# Reshaping a nanobody against a bacterial TIGR02444 family protein

The surface this nanobody covers on its target, a bacterial TIGR02444 family protein, is built mostly from helices. Leucine, isoleucine and alanine side chains lie there among many charged ones.

Target sequence: MVTVQLPDFALRVHREDGVEQACVLLQDRFGLDVNLMLFAARVGVAGQLTTDTLAVASERVARWHSEIVRPLRAVRRRLKSGPPPAPSPATTELREQLKAVEIRAELIELDELDALVPDSEPVGGDTVARVAEALTMVVRAQSDRPLTSDEDAALATIAAAAAGVGNT

Starting nanobody: QVQLVESGGGLVQPGGSLRLSCVDSRSFIGYAETNWYRQAPGKERELVAALTLSGITFYADSVKGRFTISRDNAKNTVYLQMRDLKPEDTAVYYCNLLYFVPDDPTPWGQGTQVTVSS

Structure prediction before any mutation:
């Protein structure tokens, strides 16, 4: 059994084919925090995510994410194409410095979530399905409507990637 | 725009040692997974060593026990210590970073040539 800390897990899952697009789709449609989704997936790999665990995790990071991470990301992204005097050599250098700050803010959030990952449990059955259920709990905290086929596919993509990373 | 600079390669006899360096001018090394790849002429680039965010190391089977990856965050440098070098280790060696801003990945550097021959 391989124990992987949440920041390492999140990075490896997020780089898998199709996962970034799947995360963006679910974020845009439901207003989700991708780090919270990756936390849910990490818990689902090694156990059963409970509504209490999800609620504690969400409350722990919601303000940090909304007040620190998202604004830093927005500024970094804006600097790619403007406003004047961006882009230029000087503003590109500034943008790289902001990227470093954004990465640090993301890692602070992931470290807070990592502290909330429950101890691993002996689990049987289909890991992909268990992770998909955990991800669905995150979505259901935001919406009761039936999922569309492309939303179901996005959850399946993330779940498959998470199960693969969890087994290595 | 040069963000990663590899150095420390050269010509060495079989059984020799080299220490490669990777310097990141943006100071991301402490906040990224760092990977060393190599590419021999006519072959695909292959991962040879990785150092994760949490400090766990991974090595390709072909180099396990001979190569050691490490980092010095104060110097913004990752190292690959290579011992007991073999002719099949001859390649251009590259470092690369993986971090949480994947929509803006670091481009490959020029690499550093390692040649092992008698």
């Amino acid at each position: 059994m391989v124990t992987v800390q949440l920041p390492d897990f999140a990075l490896r899952v997020h780089r898998e084919d199709g996962v970034e697009q799947a995360c963006v789709l679910l974020q845009d449609r439901f207003g989700l925090d991708v780090n919270l989704m990756l936390f849910a997936a990490r818990v689902g790999v090694a156990g059963q995510l409970t509504t209490d665990t999800l609620a504690v995790a969400s409350e722990r990071v919601a303000r940090w994410h909304s007040e620190i991470v998202r604004p830093l990301r927005a500024v970094r992204r804006r600097l790619k194409s403007g406003p004047p005097p961006a882009p230029s050599p000087a503003t590109t250098e500034l943008r790289e410095q902001l990227k470093a700050v954004e990465i640090r803010a993301e890692l602070i959030e992931l470290d807070e979530l990592d502290a909330l990952v429950p101890d691993s449990e002996p689990v049987g059955g289909d890991t992909v399905a268990r992770v998909a259920e955990a991800l669905t709990m995150v979505v259901r905290a935001q919406s009761d409507r039936p999922l569309t086929s492309d939303e179901d596919a996005a959850l399946a993509t993330i779940a498959a990637a998470a199960a693969g990373v969890g087994n290595t | 725009q040069v963000q990663l600079v590899e150095s420390g390669g050269g010509l060495v006899q079989p059984g020799g040692s080299l220490r490669l360096s990777c310097v990141d001018s943006r100071s991301f090394i402490g906040y990224a997974e760092t990977n060393w790849y190599r590419q021999a002429p006519g072959k695909e680039r292959e991962l040879v060593a990785a150092l994760t965010l949490s400090g766990i190391t991974f090595y390709a089977d072909s180099v396990k026990g001979r190569f050691t990856i490490s980092r010095d965050n104060a110097k913004n440098t990752v190292y690959l210590q290579m011992r007991d070098l073999k002719p099949e280790d001859t390649a251009v060696y590259y470092c690369n970073l993986l971090y949480f801003v994947p929509d803006d990945p670091t481009p490959w550097g020029q690499g550093t040539q390692v040649t092992v021959s008698s």

Every structure here is computed, and every verdict on binding is drawn from those models rather than from measurement. Residues are numbered sequentially along each chain, not by an antibody scheme. Each mutant is built on the working design, the best so far, and compared with it.

## L98W

L98W comes out level with the starting design in the prediction and is not kept. In CDR3, tryptophan rests against the target's Leu11 and Arg15 just as leucine does. The larger ring seems to fit, but finds no new partner.

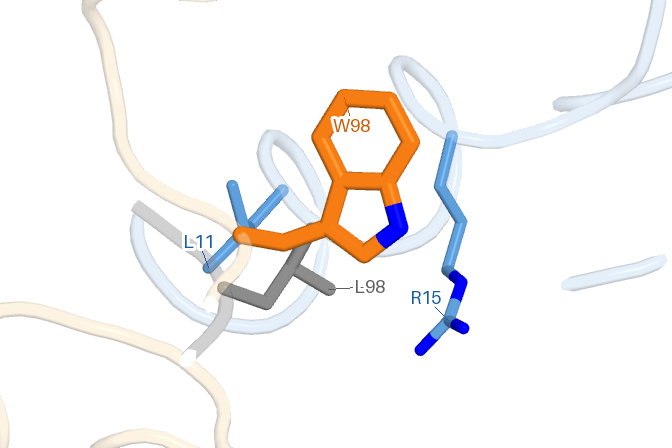
L98W beside Leu11 and Arg15, with the old side chain gray, the new one orange and target residues blue. Throughout, dashed lines are the polar contacts of just the one model drawn; the text goes by what most predictions agree on, which may be fewer bonds.

## L53R+D104Q

This pair falls far behind in the prediction. In the working design, Leu53 of CDR2 lies against the target's Pro7 and Leu11, while Asp104 of CDR3 forms salt bridges with the target's Arg95 and Lys99. The mutant has no reliable modelled pose. Putting charge at a nonpolar contact or removing it from a salt bridge could each be responsible.

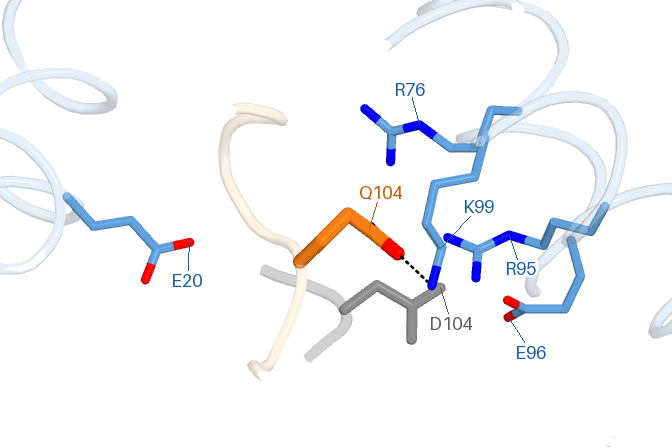
D104Q with target residues Glu20, Arg76, Arg95, Glu96 and Lys99.

## E33L

With E33L, the mutant comes out ahead in the prediction and becomes the working design. Glu33 of CDR1 forms a salt bridge with the target's Arg15; leucine gives that up and nestles against the target's Leu11, Arg12 and Arg15. Arginine has a hydrocarbon stalk beneath its charged tip, and covering such stalks along with Leu11 appears to be worth more than the ion pair.

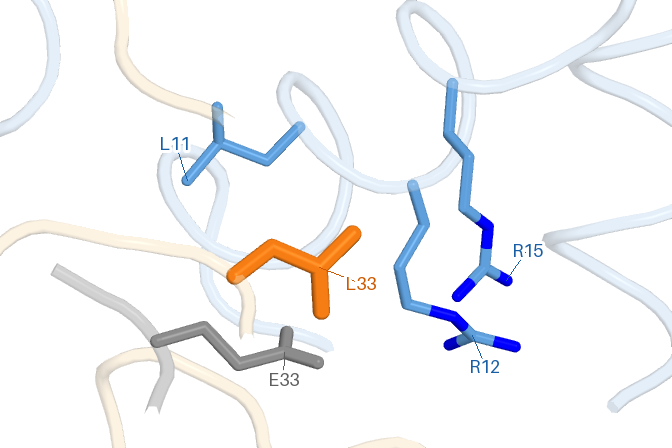
E33L with target residues Leu11, Arg12 and Arg15.

## N35D+D104I

The prediction puts N35D+D104I behind. At binder position 35, aspartate turns a hydrogen bond with the target's Arg15 into a salt bridge. Isoleucine at 104, however, only leans on the target's Lys99, losing the charge pairing with it and with Arg95. That loss may outweigh the new bridge, though the two effects are not separated.

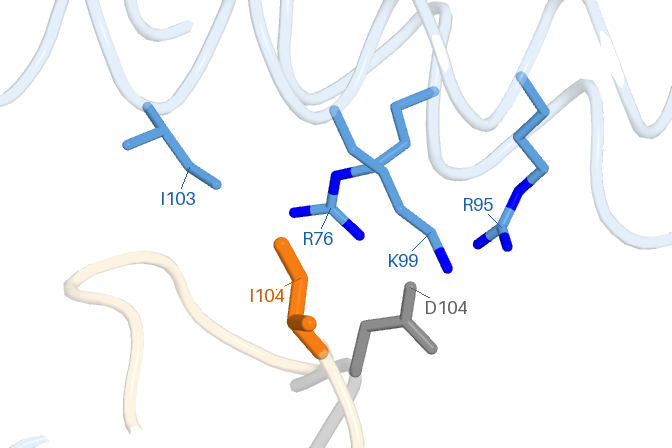
D104I with target residues Arg76, Arg95, Lys99 and Ile103.

## Y31I+L98V

Y31I+L98V moves ahead in the prediction, and both replacements are carried forward. In CDR1, Ile31 loses the tyrosine's hydrogen bond to the target's Arg104, but still touches the target's Ile103, Arg104 and Leu107 and adds Ala100. The shorter Val98 lets go of the target's Leu11 while staying on His14 and Arg15. A compact aliphatic group plausibly suits the largely nonpolar patch under position 31, but the credit belongs to the pair.

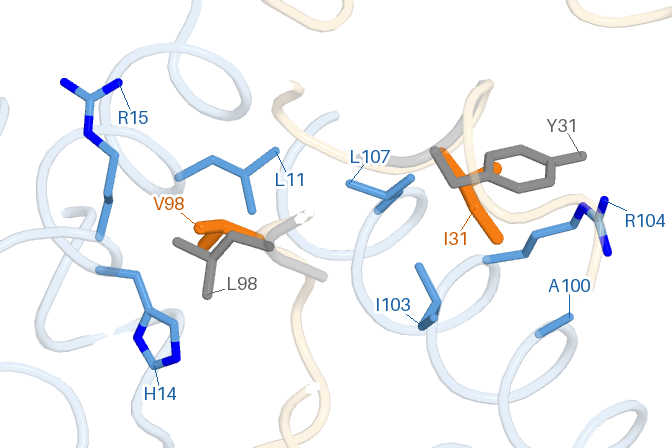
Y31I+L98V with target residues Leu11, His14, Arg15, Ala100, Ile103, Arg104 and Leu107.

## D104E

D104E makes no real difference in the prediction, so aspartate stays. By now the binder's Asp104 pairs with the target's Arg76 as well as Arg95 and Lys99. Glutamate preserves all of this and adds a backbone hydrogen bond with the target's Glu20. Long, flexible basic side chains can probably accommodate either acid.

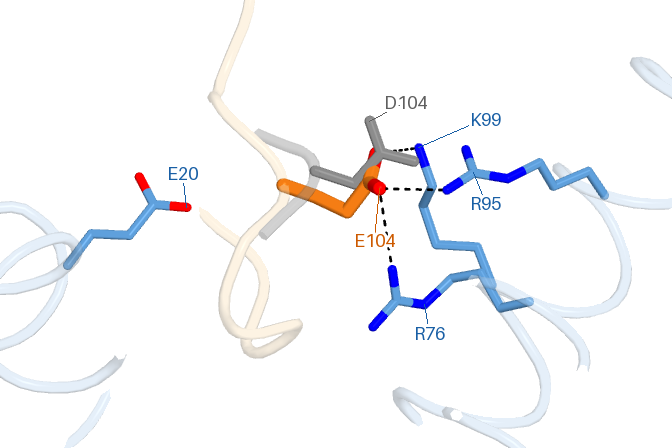
D104E with target residues Glu20, Arg76, Arg95 and Lys99.

## N35Y+S54E+V98W+Y99R

This mutant comes out far behind in the prediction. The binder's Tyr35 keeps a hydrogen bond to the target's Arg15, and Trp98 gains one to His14. But Glu54 trades serine's side-chain hydrogen bond with the target's Asp8 for a clash of negative charges, and the binder's Arg99 sits near the target's positive Lys99. Repulsion may contribute, as may crowding of the new rings around Arg15.

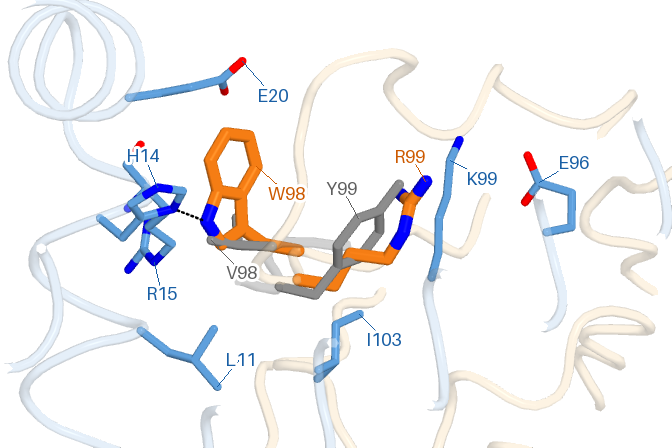
V98W and Y99R with target residues Leu11, His14, Arg15, Glu20, Glu96, Lys99 and Ile103.

## F28N+N35Y+T52W+V101M

The prediction leaves this combination far behind. Phe28 of CDR1 covers the target's Lys99, Ala100 and Ile103, whereas asparagine merely grazes Arg104. Trp52 of CDR2 reaches the target's Arg12 but loses threonine's hydrogen bond to Asp8. Tyr35 still bonds to the target's Arg15, and Met101 extends valine's contacts to the target's Glu102. The lost ring and hydrogen bond are likely costs, although neither is isolated.

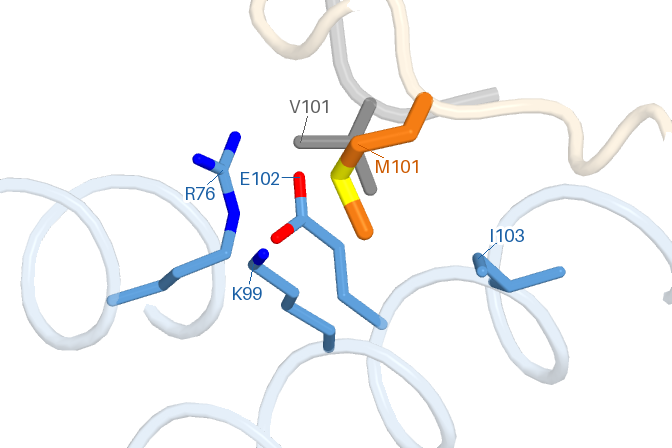
V101M with target residues Arg76, Lys99, Glu102 and Ile103.

## L33N

On its own, L33N drops behind in the prediction. Asparagine is close to leucine in size but polar, and it retains contact only with the target's Leu11, leaving Arg12 and Arg15. Since glutamate also trails leucine here, the position appears to favor a nonpolar side chain.

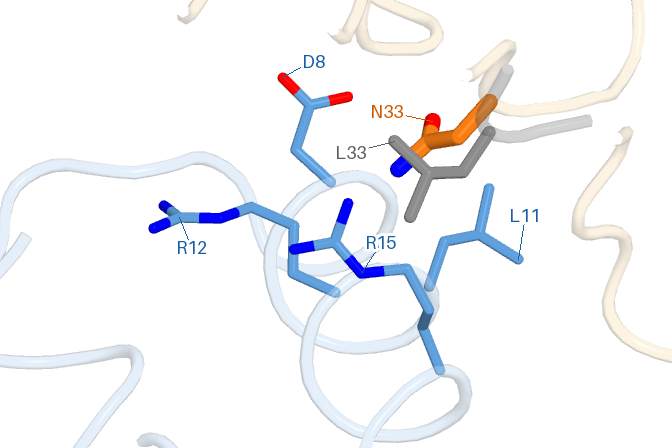
L33N with target residues Asp8, Leu11, Arg12 and Arg15.

## S54L+D104T

S54L+D104T also comes out behind in the prediction. Leu54 keeps the backbone hydrogen bond to the target's Asp8 but cannot make serine's side-chain bond. Thr104 touches the target's Arg76 and Lys99 without forming salt bridges. The binder's Phe100 also shifts from the target's Ala10 and Leu11 toward Val34 and Asn35. Losing polar anchors in both loops may unsettle the fit.

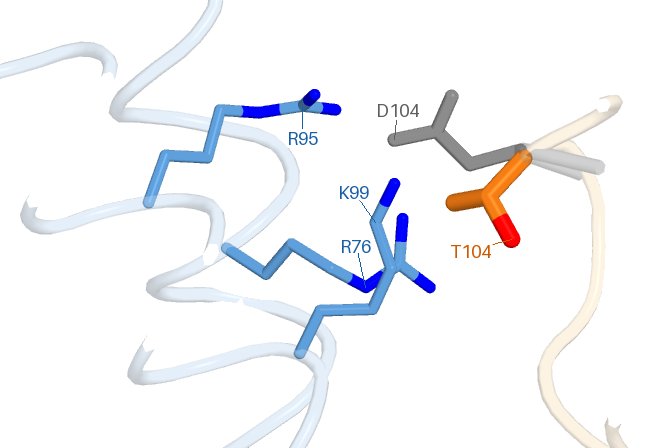
D104T with target residues Arg76, Arg95 and Lys99.

## F58N+V101I

In the prediction, F58N+V101I is about even with the working design and is set aside. Asn58 in CDR2 loses phenylalanine's contact with the target's Arg12. Ile101 adds the target's Glu102 to valine's partners, Arg76, Lys99 and Ile103. Either both changes matter little or they cancel.

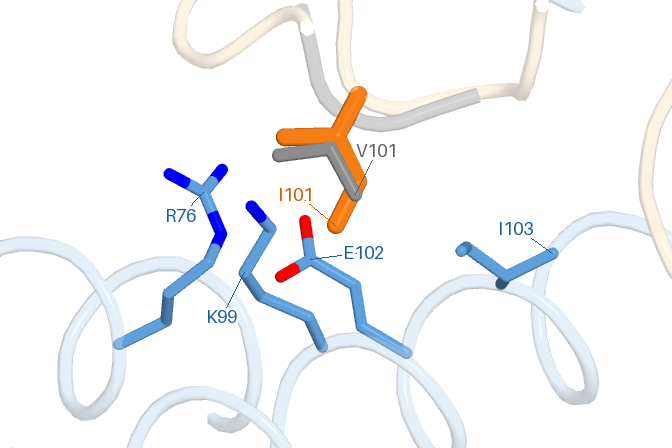
V101I with target residues Arg76, Lys99, Glu102 and Ile103.

## R26H+L53I+V98T+F100I

These replacements come out neither ahead nor behind in the prediction, and none is kept. His26 exchanges arginine's salt bridge with the target's Glu96 for a hydrogen bond to Glu93. Ile53 stays on the target's Leu11 and Leu107 but loses the backbone bond to Asp8, while Thr98 adds Leu11. Ile100 picks up the target's His14 and releases Leu107 and Leu110. An aromatic ring at binder position 100 thus seems dispensable, at least in this company.

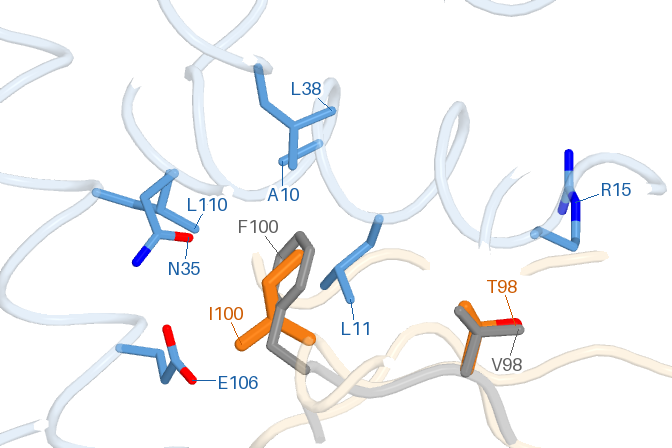
F100I and V98T with target residues Ala10, Leu11, Arg15, Asn35, Leu38, Glu106 and Leu110.

## F28I+D103Q

The prediction places F28I+D103Q behind. Of the target residues under the binder's Phe28, isoleucine reaches only Ala100. In CDR3, Gln103 gives up aspartate's salt bridges with the target's Arg76 and Arg77, instead touching Val24 and making a backbone hydrogen bond with Glu20. Both the reduced cover and the missing charge could cost predicted affinity.

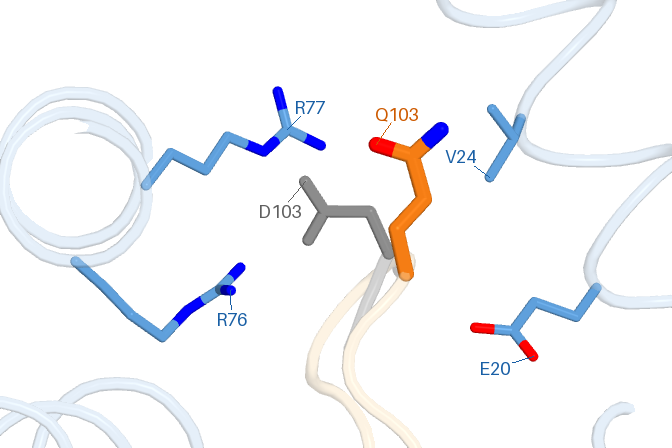
D103Q with target residues Glu20, Val24, Arg76 and Arg77.

## I31F+L33P

I31F+L33P ends up far behind in the prediction. It alters the CDR1 residues that cover the target's Ile103 and Leu107 on one hand and Leu11, Arg12 and Arg15 on the other. No dependable pose emerges, so contacts cannot explain the result. Proline restricts the backbone and removes an amide hydrogen, and might distort the loop.

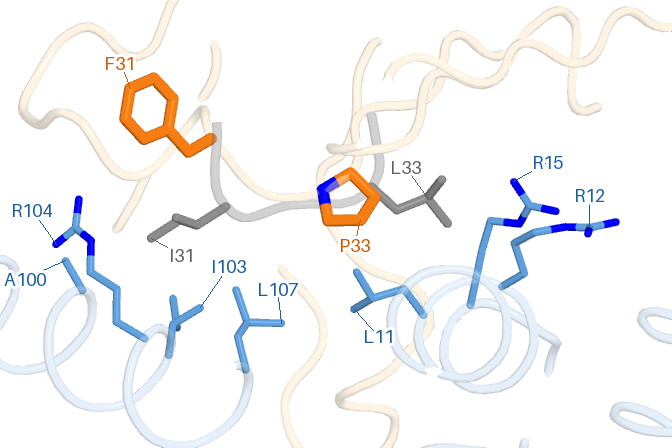
I31F+L33P laid onto the working design's pose, with target residues Leu11, Arg12, Arg15, Ala100, Ile103, Arg104 and Leu107.

## D104W

With D104W alone, the mutant comes out behind in the prediction. Tryptophan lies on the target's Lys99 and Ile103 but cannot replace the salt bridges to Arg76, Arg95 and Lys99. Meanwhile the binder's Phe28 loses its hold on that same lysine and isoleucine. Bulk may play a part, but every uncharged replacement at 104 has appeared in a trailing mutant, which points to the acid.

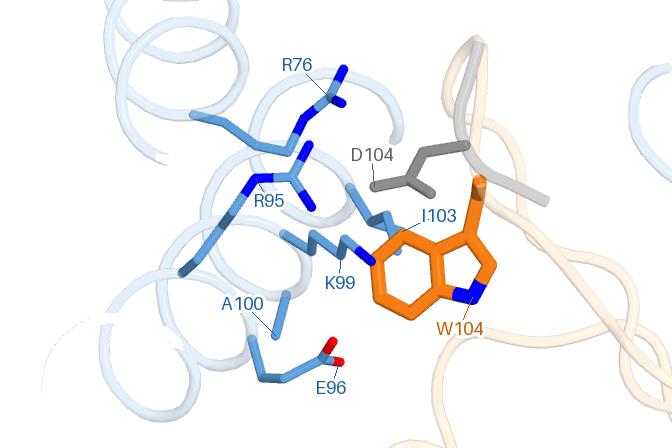
D104W with target residues Arg76, Arg95, Glu96, Lys99, Ala100 and Ile103.

## G30S+V101I+D104E+T106S

This set draws level in the prediction, and the working design stands. The binder's Ser30 only brushes the target's Arg104, and its position 106 has no stable contact before or after. Ile101 again reaches the target's Glu102, and Glu104 maintains the salt bridges. Such conservative changes leave the interface chemistry much as it is.

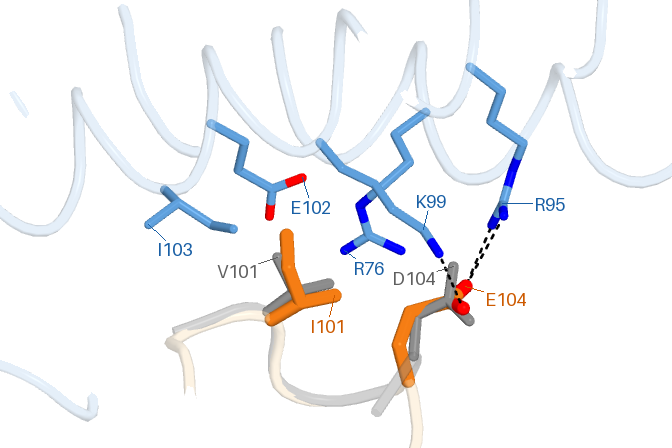
V101I and D104E with target residues Arg76, Arg95, Lys99, Glu102 and Ile103.

## Y99K+F100L+V101L+D104E

Together these CDR3 replacements come out ahead in the prediction, and all enter the working design. The binder's Lys99 stays on the target's Ile103 but, unlike tyrosine, does not touch the target's Lys99. Leu100 keeps phenylalanine's partners on the target: Ala10, Leu11, Glu106, Leu107 and Leu110. Leu101 adds the target's Glu102, and Glu104 retains the salt bridges.

The unchanged Pro102 now settles against the target's His14, Glu20 and Cys23, suggesting that the loop as a whole seats better. No single replacement can claim the gain, and D104E alone makes little difference.

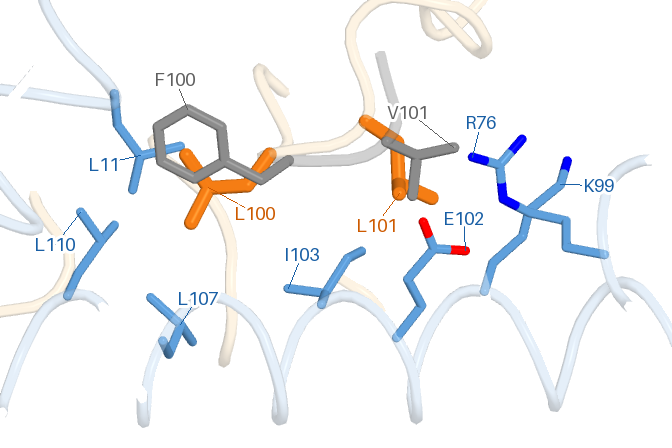
F100L and V101L with target residues Leu11, Arg76, Lys99, Glu102, Ile103, Leu107 and Leu110.

## K99L+L101R

K99L+L101R falls behind in the prediction. The binder's Leu99 touches the target's Ile103 as lysine does. Arg101 abandons leucine's site among the target's Arg76, Lys99, Glu102 and Ile103, forming a salt bridge with Glu106 but also approaching the positive Arg73. The binder's Glu104 loses its bridge to Arg76 too. The vacated site is the likelier cause, though the replacements are not tested apart.

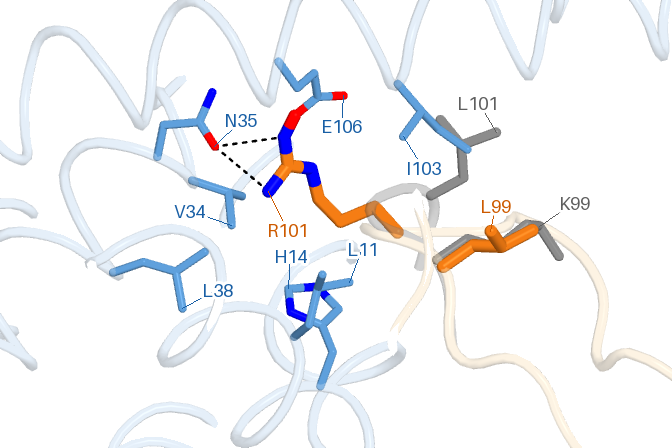
K99L+L101R with target residues Leu11, His14, Val34, Asn35, Leu38, Ile103 and Glu106.

## The resulting design

The best design overall carries Y31I+E33L+L98V+Y99K+F100L+V101L+D104E. It comes out far ahead of the start in the prediction, with a confidently modelled interface.

Final nanobody: QVQLVESGGGLVQPGGSLRLSCVDSRSFIGIALTNWYRQAPGKERELVAALTLSGITFYADSVKGRFTISRDNAKNTVYLQMRDLKPEDTAVYYCNLVKLLPDEPTPWGQGTQVTVSS

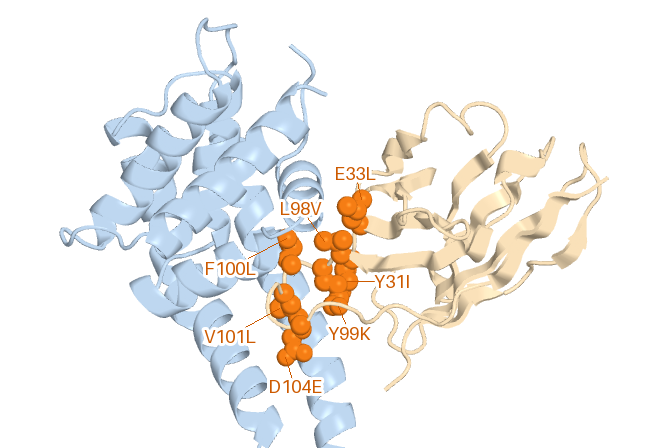
The final complex, with the target pale blue, the binder pale orange and side chains that differ from the start as orange spheres.

## What this target wants from a binder

The predictions favor nonpolar cover over two patches of the target. Around its Leu11 and the stalks of Arg12 and Arg15, the clearest preference is leucine at binder position 33, with Leu53 and Val98 alongside. Along the target helix bearing Ala100, Ile103, Leu107 and Leu110, the favored design places Phe28, Ile31, Leu100 and Leu101, although the evidence for these comes from combined replacements.

The predictions also favor specific polar partners. Binder position 104 suits either aspartate or glutamate, facing the target's Arg76, Arg95 and Lys99. Less directly, they support keeping the binder's Asp103 for the target's Arg76 and Arg77, its Thr52 and Ser54 for Asp8, and its Asn35 for Arg15.

The changes to avoid, going by the predictions, are a polar residue at binder position 33 and loss of the acid at 104. Shrinking Phe28, or introducing proline at 33, an acid at 54 or arginine at 53 or 101, is suspect but occurs only alongside other changes. Extra bulk at 98 brings no predicted gain, and a salt bridge is not automatically preferable to a well-placed leucine.